Designing a minibinder against a bacterial rhodanese-related sulfurtransferase

The site on this bacterial rhodanese-related sulfurtransferase posed a problem of mixed chemistry. Aliphatic and aromatic side chains lay among small hydroxyl groups and charges of both signs, so a binder had to cover nonpolar surface without leaving polar groups stranded. Every structure and effect on binding described here is a computed estimate, and none was measured.

Target sequence: MLRERIKQMDLDFFAAGGPKIGLDAFLELWKKGEAILLDVRFEEEVELFKVGFGINIPLYKLPENLERLPKDKLIVTFCPEKVRATLAYSYLVSEGFENVKVLSASPSDIIAKVKPGFIKKLKEEKE

Starting binder, 68 residues: SMTKEELEKIFAGEPPEVAELAYIVYERLKRRGMNEELFKNVKTPDEFLEAILEAFEELRAREAAAAQ

The two are predicted to dock like this:
Amino acid sequence: MLRERIKQMDLDFFAAGGPKIGLDAFLELWKKGEAILLDVRFEEEVELFKVGFGINIPLYKLPENLERLPKDKLIVTFCPEKVRATLAYSYLVSEGFENVKVLSASPSDIIAKVKPGFIKKLKEEKE
Amino acid sequence: SMTKEELEKIFAGEPPEVAELAYIVYERLKRRGMNEELFKNVKTPDEFLEAILEAFEELRAREAAAAQ
């Protein structure tokens, strides 16, 4: 019972924290398999610099590709600036997605976090 | 009521697909009865996105109250 309340409080906290989520909070959920990144950049941008952590659906293709999005995970929208990711968030909410947020991090924030030590810890946790 | 042409002007510095999706979102919120006064003085992409987020929050609160 107490453990279930703590877990529910964590989920309610993220849902009640408004439309944005920070990088550290996203990464904790992603490690647990509870969140994915929705990268809404163009394919050409992703080809030059892949972010990972989920799926790429360019913003203009999002309306025809909703079936590719998990219903049981937090969907965290991303682009280098805030406009495309915020519109993707707004569109998904308008389609009835209830578990969506916008990543409050830049590509450079992600690069600074994803270093050899981070990868080593991921491998150790998986065994 | 905001027109597609007004949104295209607001988002002129973005790829054209951004304005098109913004209009789709706007029209969907309008059909759900959003508070259009939130958009009365919108001139920039950031102002539009703030209005959209506020409209979502107001509609969410209204729907939650109706579900009681």
């Amino acid at each position: 019972m107490l453990r279930e309340r703590i877990k529910q409080m964590d989920l309610d906290f993220f849902a009640a924290g408004g439309p944005k989520i920070g990088l550290d909070a996203f990464l904790e959920l992603w490690k647990k398999g509870e969140a994915i990144l929705l990268d809404v950049r163009f394919e050409e941008e992703v080809e030059l610099f892949k972010v990972g952590f989920g799926i790429n659906i360019p913003l203009y293709k999002l309306p025809e590709n909703l079936e590719r999005l998990p219903k049981d995970k937090l969907i965290v929208t991303f682009c280098p600036e805030k406009v495309r990711a915020t519109l993707a968030y707004s569109y998904l909410v308008s389609e009835g997605f209830e578990n969506v947020k916008v990543l409050s991090a830049s590509p450079s924030d992600i690069i600074a976090k994803v270093k050899p030590g981070f990868i080593k810890k991921l491998k150790e946790e998986k065994e | 009521s905001m027109t597609k042409e007004e949104l295209e002007k607001i988002f002129a510095g973005e790829p054209p697909e951004v304005a098109e999706l913004a209009y789709i979102v706007y029209e969907r919120l309008k059909r759900r009865g959003m508070n259009e006064e939130l958009f009365k003085n919108v001139k920039t992409p950031d102002e539009f996105l703030e209005a959209i987020l506020e409209a979502f929050e107001e509609l969410r609160a209204r729907e939650a109250a109706a579900a009681q």

The starting binder rested mainly on its second and fourth helices. From helix 2, L21 lay against target L59, L87 and Y91, V25 met target S90 and Y91, and R28 formed a salt bridge with target E95. From helix 4, L49 covered target V83, T86 and L87, while L53 and F56 reached target Y89, S90, V93 and S94. Each step was compared with the baseline, the best design up to that point.

The first step combined L21V and A22W, and predicted affinity fell. Both helix 2 positions had touched target L87, with L21 also reaching target L59 and Y91. The variant could not be placed reliably on the target. Valine may have been too short to span that patch, or tryptophan too large for an alanine's space, and the variant was dropped.

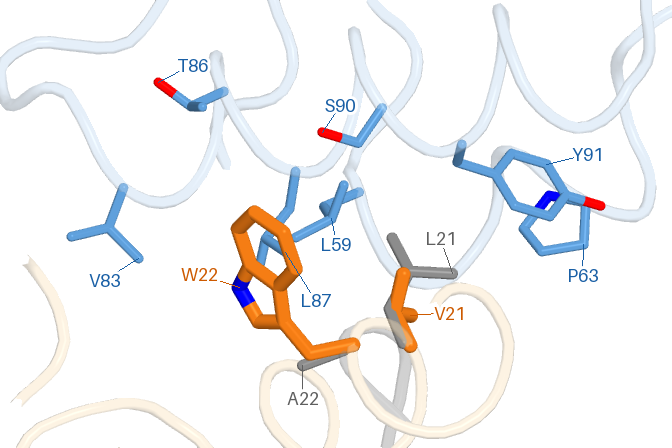
L21V and A22W laid onto the baseline pose near target L59, L87 and Y91, with old side chains in gray, new ones in orange and target residues in blue. Dashes in these pictures mark polar contacts in a single prediction; the description keeps to bonds found in a majority of the models.

R28K with I52L left predicted affinity about the same. Lysine in helix 2 kept the salt bridge to target E95 and lay against S94 and E95 instead of Y91, suggesting that either positive side chain could serve. Position 52 in helix 4 stayed at the margin, and binder F56 lost target S94. The baseline was retained.

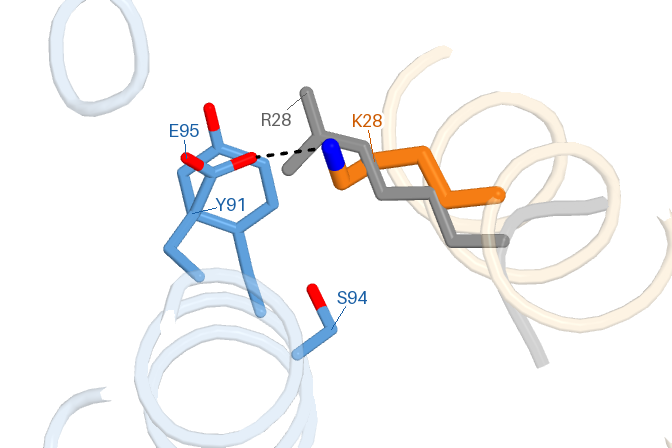
R28K beside target Y91, S94 and E95.

The pair P15F and L49W was expected to reduce affinity. Binder P15, in the loop before helix 2, had rested on target F42, and L49 on target V83, T86 and L87. No dependable arrangement emerged with the two aromatics. Crowding or the loss of proline's backbone constraint could have been responsible, and neither edit was kept.

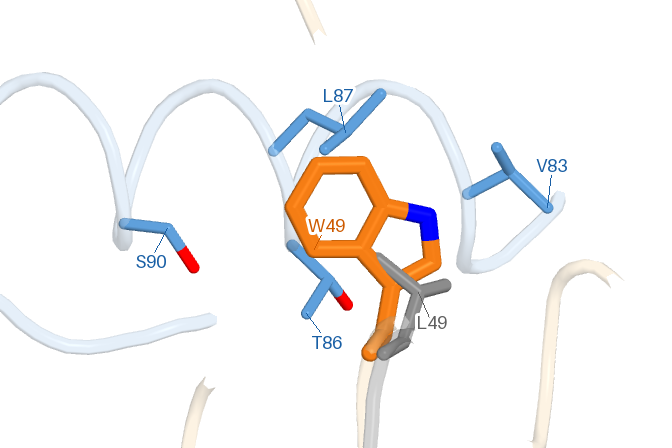
L49W overlaid on the baseline pose at target V83, T86 and L87.

With A22N and L53F, the binder was predicted to bind more weakly, and the baseline stood. A22 had faced target L87 and L53 had touched target Y89, but the new contacts were too uncertain to read. Asparagine brought a polar amide toward a leucine and phenylalanine added rigid bulk, either of which might have disturbed the fit.

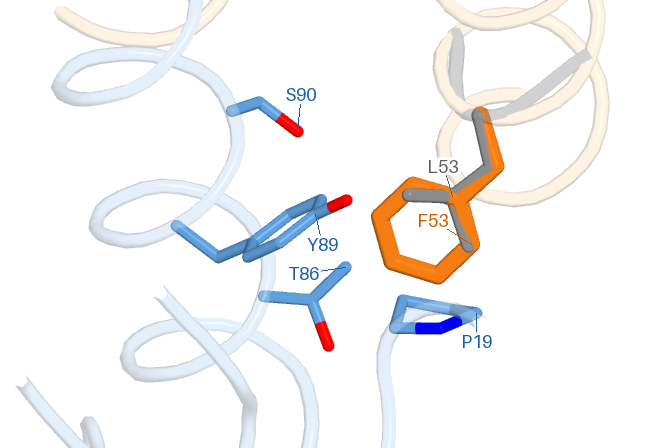
L53F superposed on the baseline pose near target P19, T86 and Y89.

P15L with L21W gave what was expected to be a weaker binder, and was set aside. The edits replaced the proline on target F42 and the leucine among target L59, L87 and Y91, leaving the binding geometry unresolved. Both a smaller and a larger residue at binder position 21 had now fared poorly, hinting that leucine fitted well, though each came with a second edit.

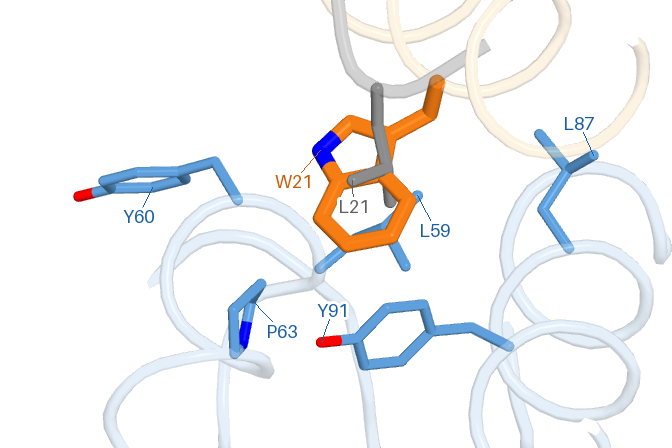
L21W among target L59, Y60, P63, L87 and Y91.

E14D and L49N together made no appreciable difference to predicted affinity. The shorter acid in the binder's loop let go of target V83. N49 gave up target L87 but kept T86 and formed a hydrogen bond to the backbone of V83, while binder F11 gained L87. The baseline did not change, but position 49 evidently could hold a polar residue.

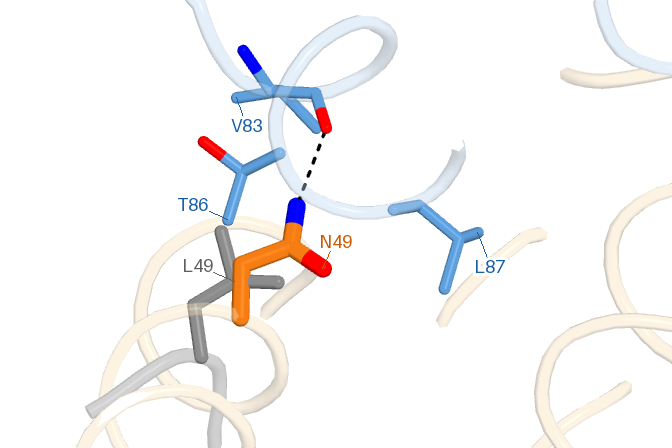
L49N next to target V83, T86 and L87.

After F11H and V25I, the modelled interface deteriorated. F11 in helix 1 had covered target V83, and V25 had sat against target S90 and Y91. With no trustworthy placement of the variant, the cause stayed open: histidine is a more polar partner for valine, and isoleucine's extra carbon may have lacked room. Both edits were discarded.

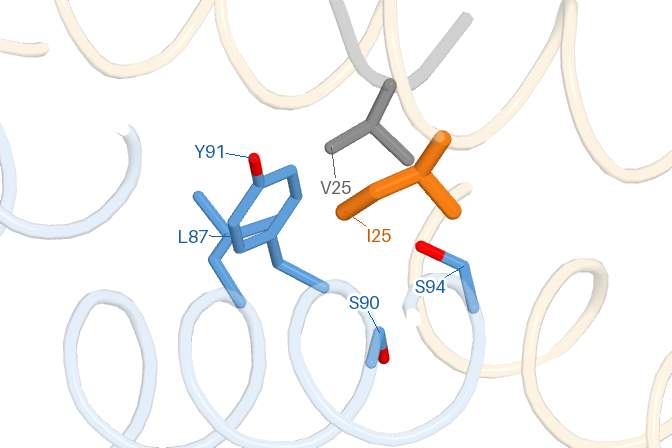
V25I near target S90, Y91 and S94.

The step pairing L49V and I52L was expected to enhance affinity greatly. V49 touched the same target V83, T86 and L87 as leucine had, and L52 only grazed target L87 and S90. The binder shifted, however, bringing its P45 onto target V83 and taking its F56 off target S94. A shorter residue at 49 may have let helix 4 settle more favorably. I52L had brought no gain alongside R28K, which pointed toward L49V without isolating it. Both edits entered the baseline.

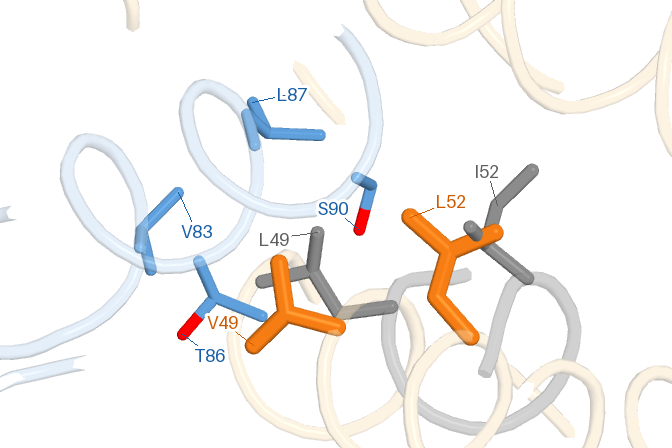
L49V and I52L against target V83, T86, L87 and S90.

Predicted affinity rose with D46E and V49S, and both were carried forward. In helix 4, D46 had by then only brushed target K82 and V83. The longer E46 lay against V83, despite coming near the like charge of target E81. S49 kept target V83 and T86 and released L87. Farther away, binder R32 gained a salt bridge to target D10 and contact with target F14, and binder R60 hydrogen-bonded to the backbone of target G17. The benefit may have come from this broader contact as much as from either new side chain.

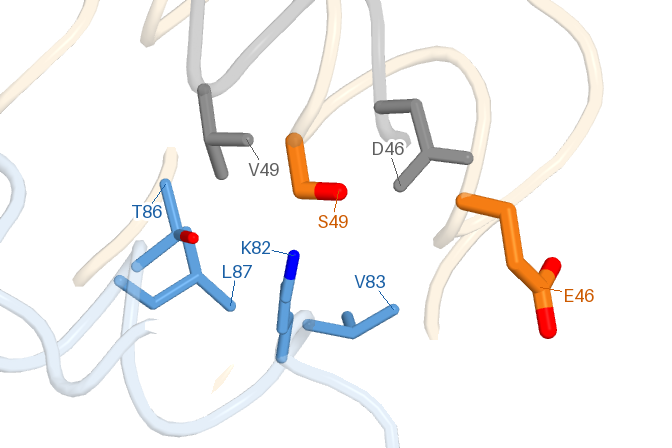
V49S and D46E beside target K82, V83, T86 and L87.

R28A with F56L was predicted to bind more weakly than this baseline and was not adopted. Binder R28 had been hydrogen-bonding to the side chain and backbone of target S94 and pairing with E95, whereas alanine scarcely reached S94. L56 kept target Y89 and S90 but traded F13 for V93. Binder L21 also lost target P63 and L87, and binder R32 lost its salt bridge. Removing R28's polar bonds was a plausible cause, although the smaller residue at 56 could have contributed.

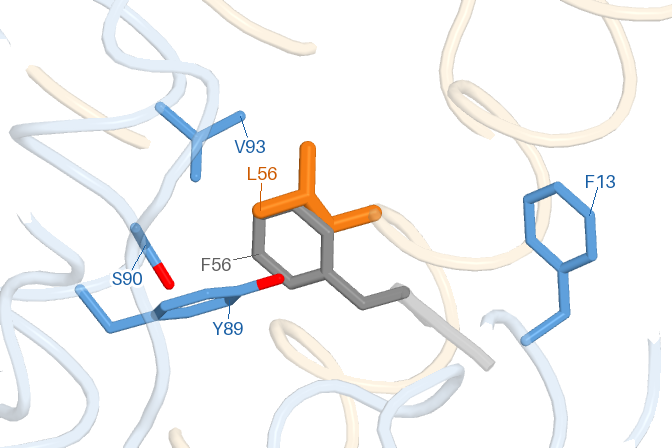
F56L near target F13, Y89, S90 and V93.

S49L and E57P sent predicted affinity sharply down, leaving the baseline in place. Leucine regained target L87, while proline lost the contact E57 had made with target P19. The binder moved, and although its A22 reached target L87, its F11, V18 and L21 lost target L87, L59 and P63, respectively. Proline lacks the backbone NH that a helix needs and may have distorted helix 4, while the bulkier residue at 49 may have displaced it.

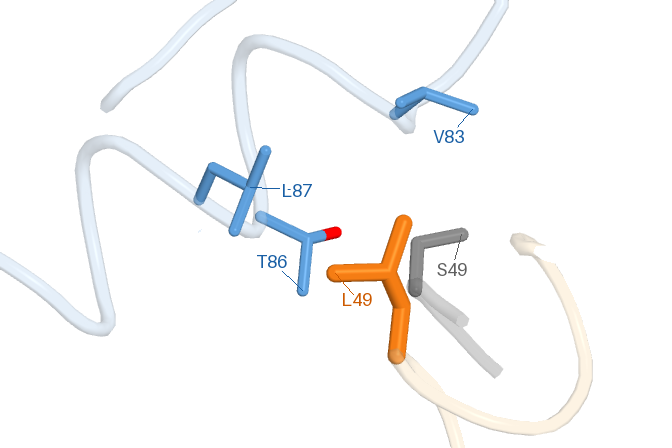
S49L at target V83, T86 and L87.

The combination of E46L and S49T was expected to be a weaker binder and was also passed over. Leucine removed the like-charge pairing with target E81 but hardly touched V83, and threonine added target L87. The pose changed: binder R60 gained a hydrogen bond to target Y89, but binder R32 lost target D10 and F14, and binder F56 lost target F13. Relieving a local repulsion apparently did not make up for the rearrangement.

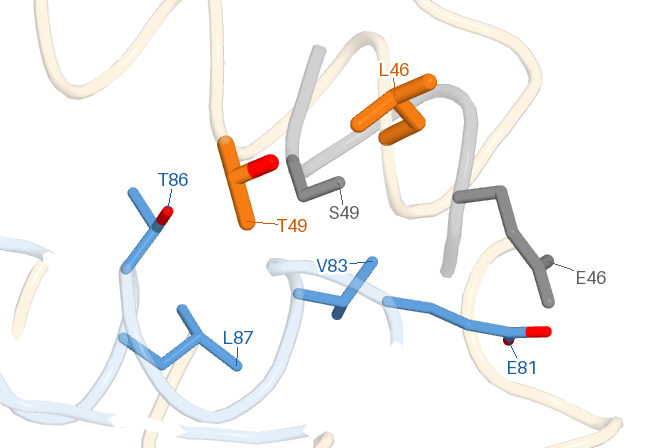
S49T and E46L near target E81, V83, T86 and L87.

R28E with F56K was expected to reduce affinity greatly. The binder lost the arginine that engaged target S94 and E95 and the ring that covered target F13, Y89 and S90, and no credible complex was obtained. Glutamate would presumably repel E95, and lysine would put a charge against aromatic surface. Neither edit was retained.

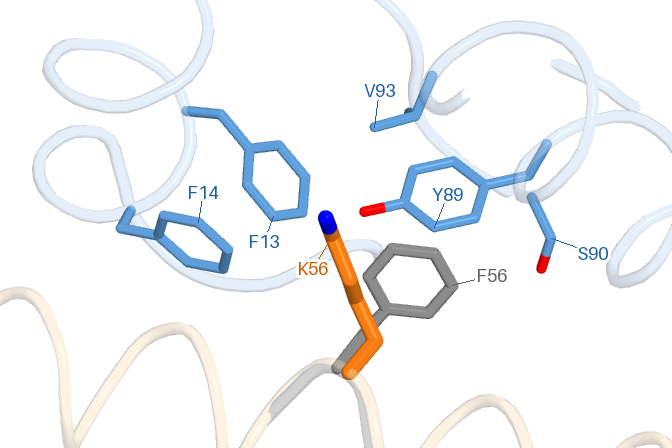
F56K laid onto the baseline pose near target F13, Y89, S90 and V93.

When R28E was paired with L53F, predicted affinity fell steeply, and the baseline held. Binder L53 had been lying on target P19 and T86, and the variant's position was indeterminate. Charge reversal opposite target E95 was again a suspect, but L53F had also appeared in an earlier weakened design, so the two could not be separated.

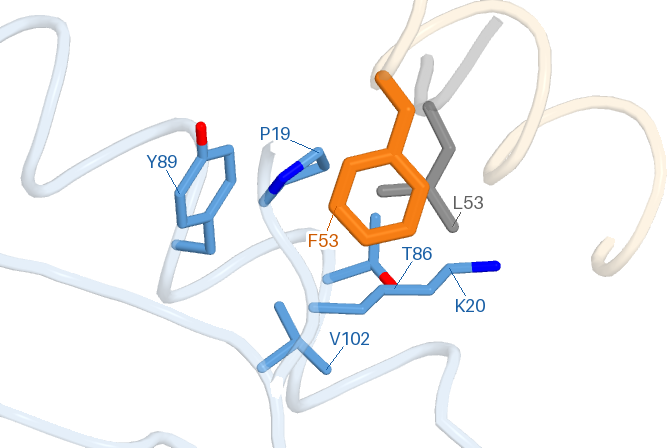
L53F near target P19, K20, T86 and Y89.

The modelled interface deteriorated severely with E17V and L52F, which were rejected. E17 in helix 2 had lain along target Y60 and L52 against target T86, and no convincing pose remained. Valine offers less reach and suits helices less well, while phenylalanine may have been too bulky beside T86.

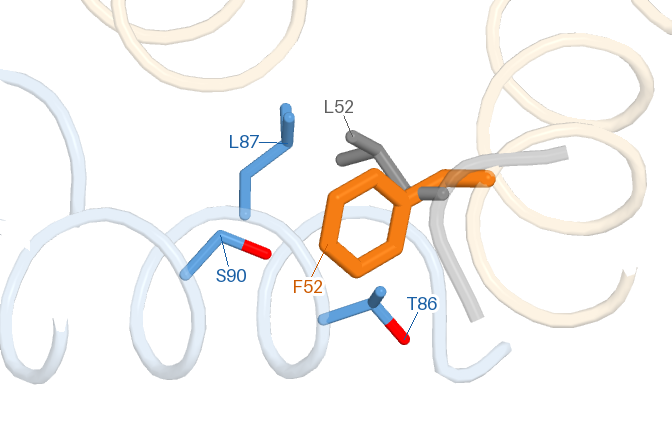
L52F beside target T86, L87 and S90.

I24T with L59M was predicted to bind more tightly and became the baseline. Threonine in helix 2 only skimmed target Y91, as isoleucine had, and M59 in helix 4 gave up the leucine's contact with target F14. Binder R32 lost target D10 and F14, and binder F56 lost target F13. These contacts did not explain the gain, but they suggested that reaching this outlying patch was dispensable.

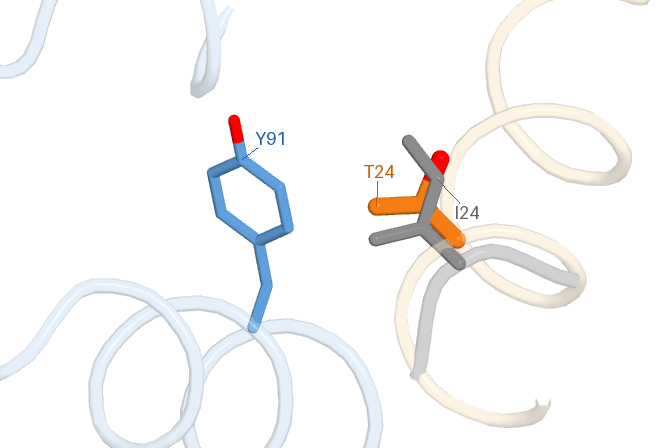
I24T next to target Y91.

That design, carrying I24T, D46E, L49S, I52L and L59M, was the best overall. Its interface was modelled with confidence, and it was predicted to bind far more tightly than the start.

Final binder: SMTKEELEKIFAGEPPEVAELAYTVYERLKRRGMNEELFKNVKTPEEFSEALLEAFEEMRAREAAAAQ

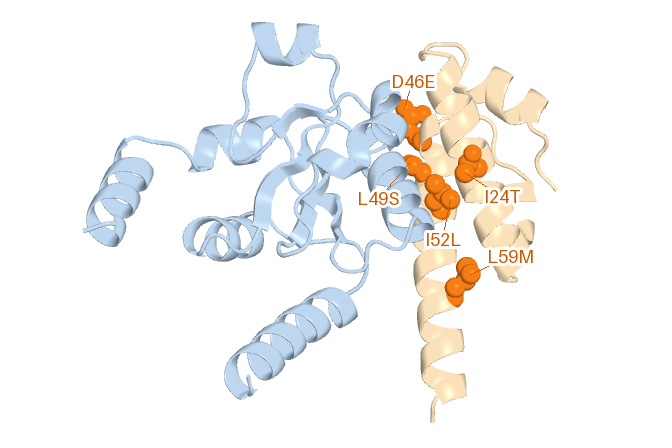
The whole final complex, with the target in pale blue, the binder in pale orange and side chains that differ from the start as orange spheres.

The predictions favored a binder that covered the target's nonpolar surface with closely fitted side chains. In helix 2, that meant leucine at 21 against target L59, P63, L87 and Y91, flanked by valines at 18 and 25, and a positive residue at 28 facing target S94 and E95. In helix 4, it meant a small residue at 49, serine or valine, over target V83 and T86, leucine at 53 on target P19, T86 and Y89, and phenylalanine at 56 on target Y89, S90 and V93. Binder F11 and F48 covered target L87, P15 and E17 met target Y60, and E46 lay on target V83.

The predictions disfavored designs with new aromatic bulk at binder positions 15, 21, 22, 49, 52 or 53, an acid or alanine at 28, lysine at 56, or proline within helix 4. Because every step changed two residues, these preferences remained inferences about individual positions.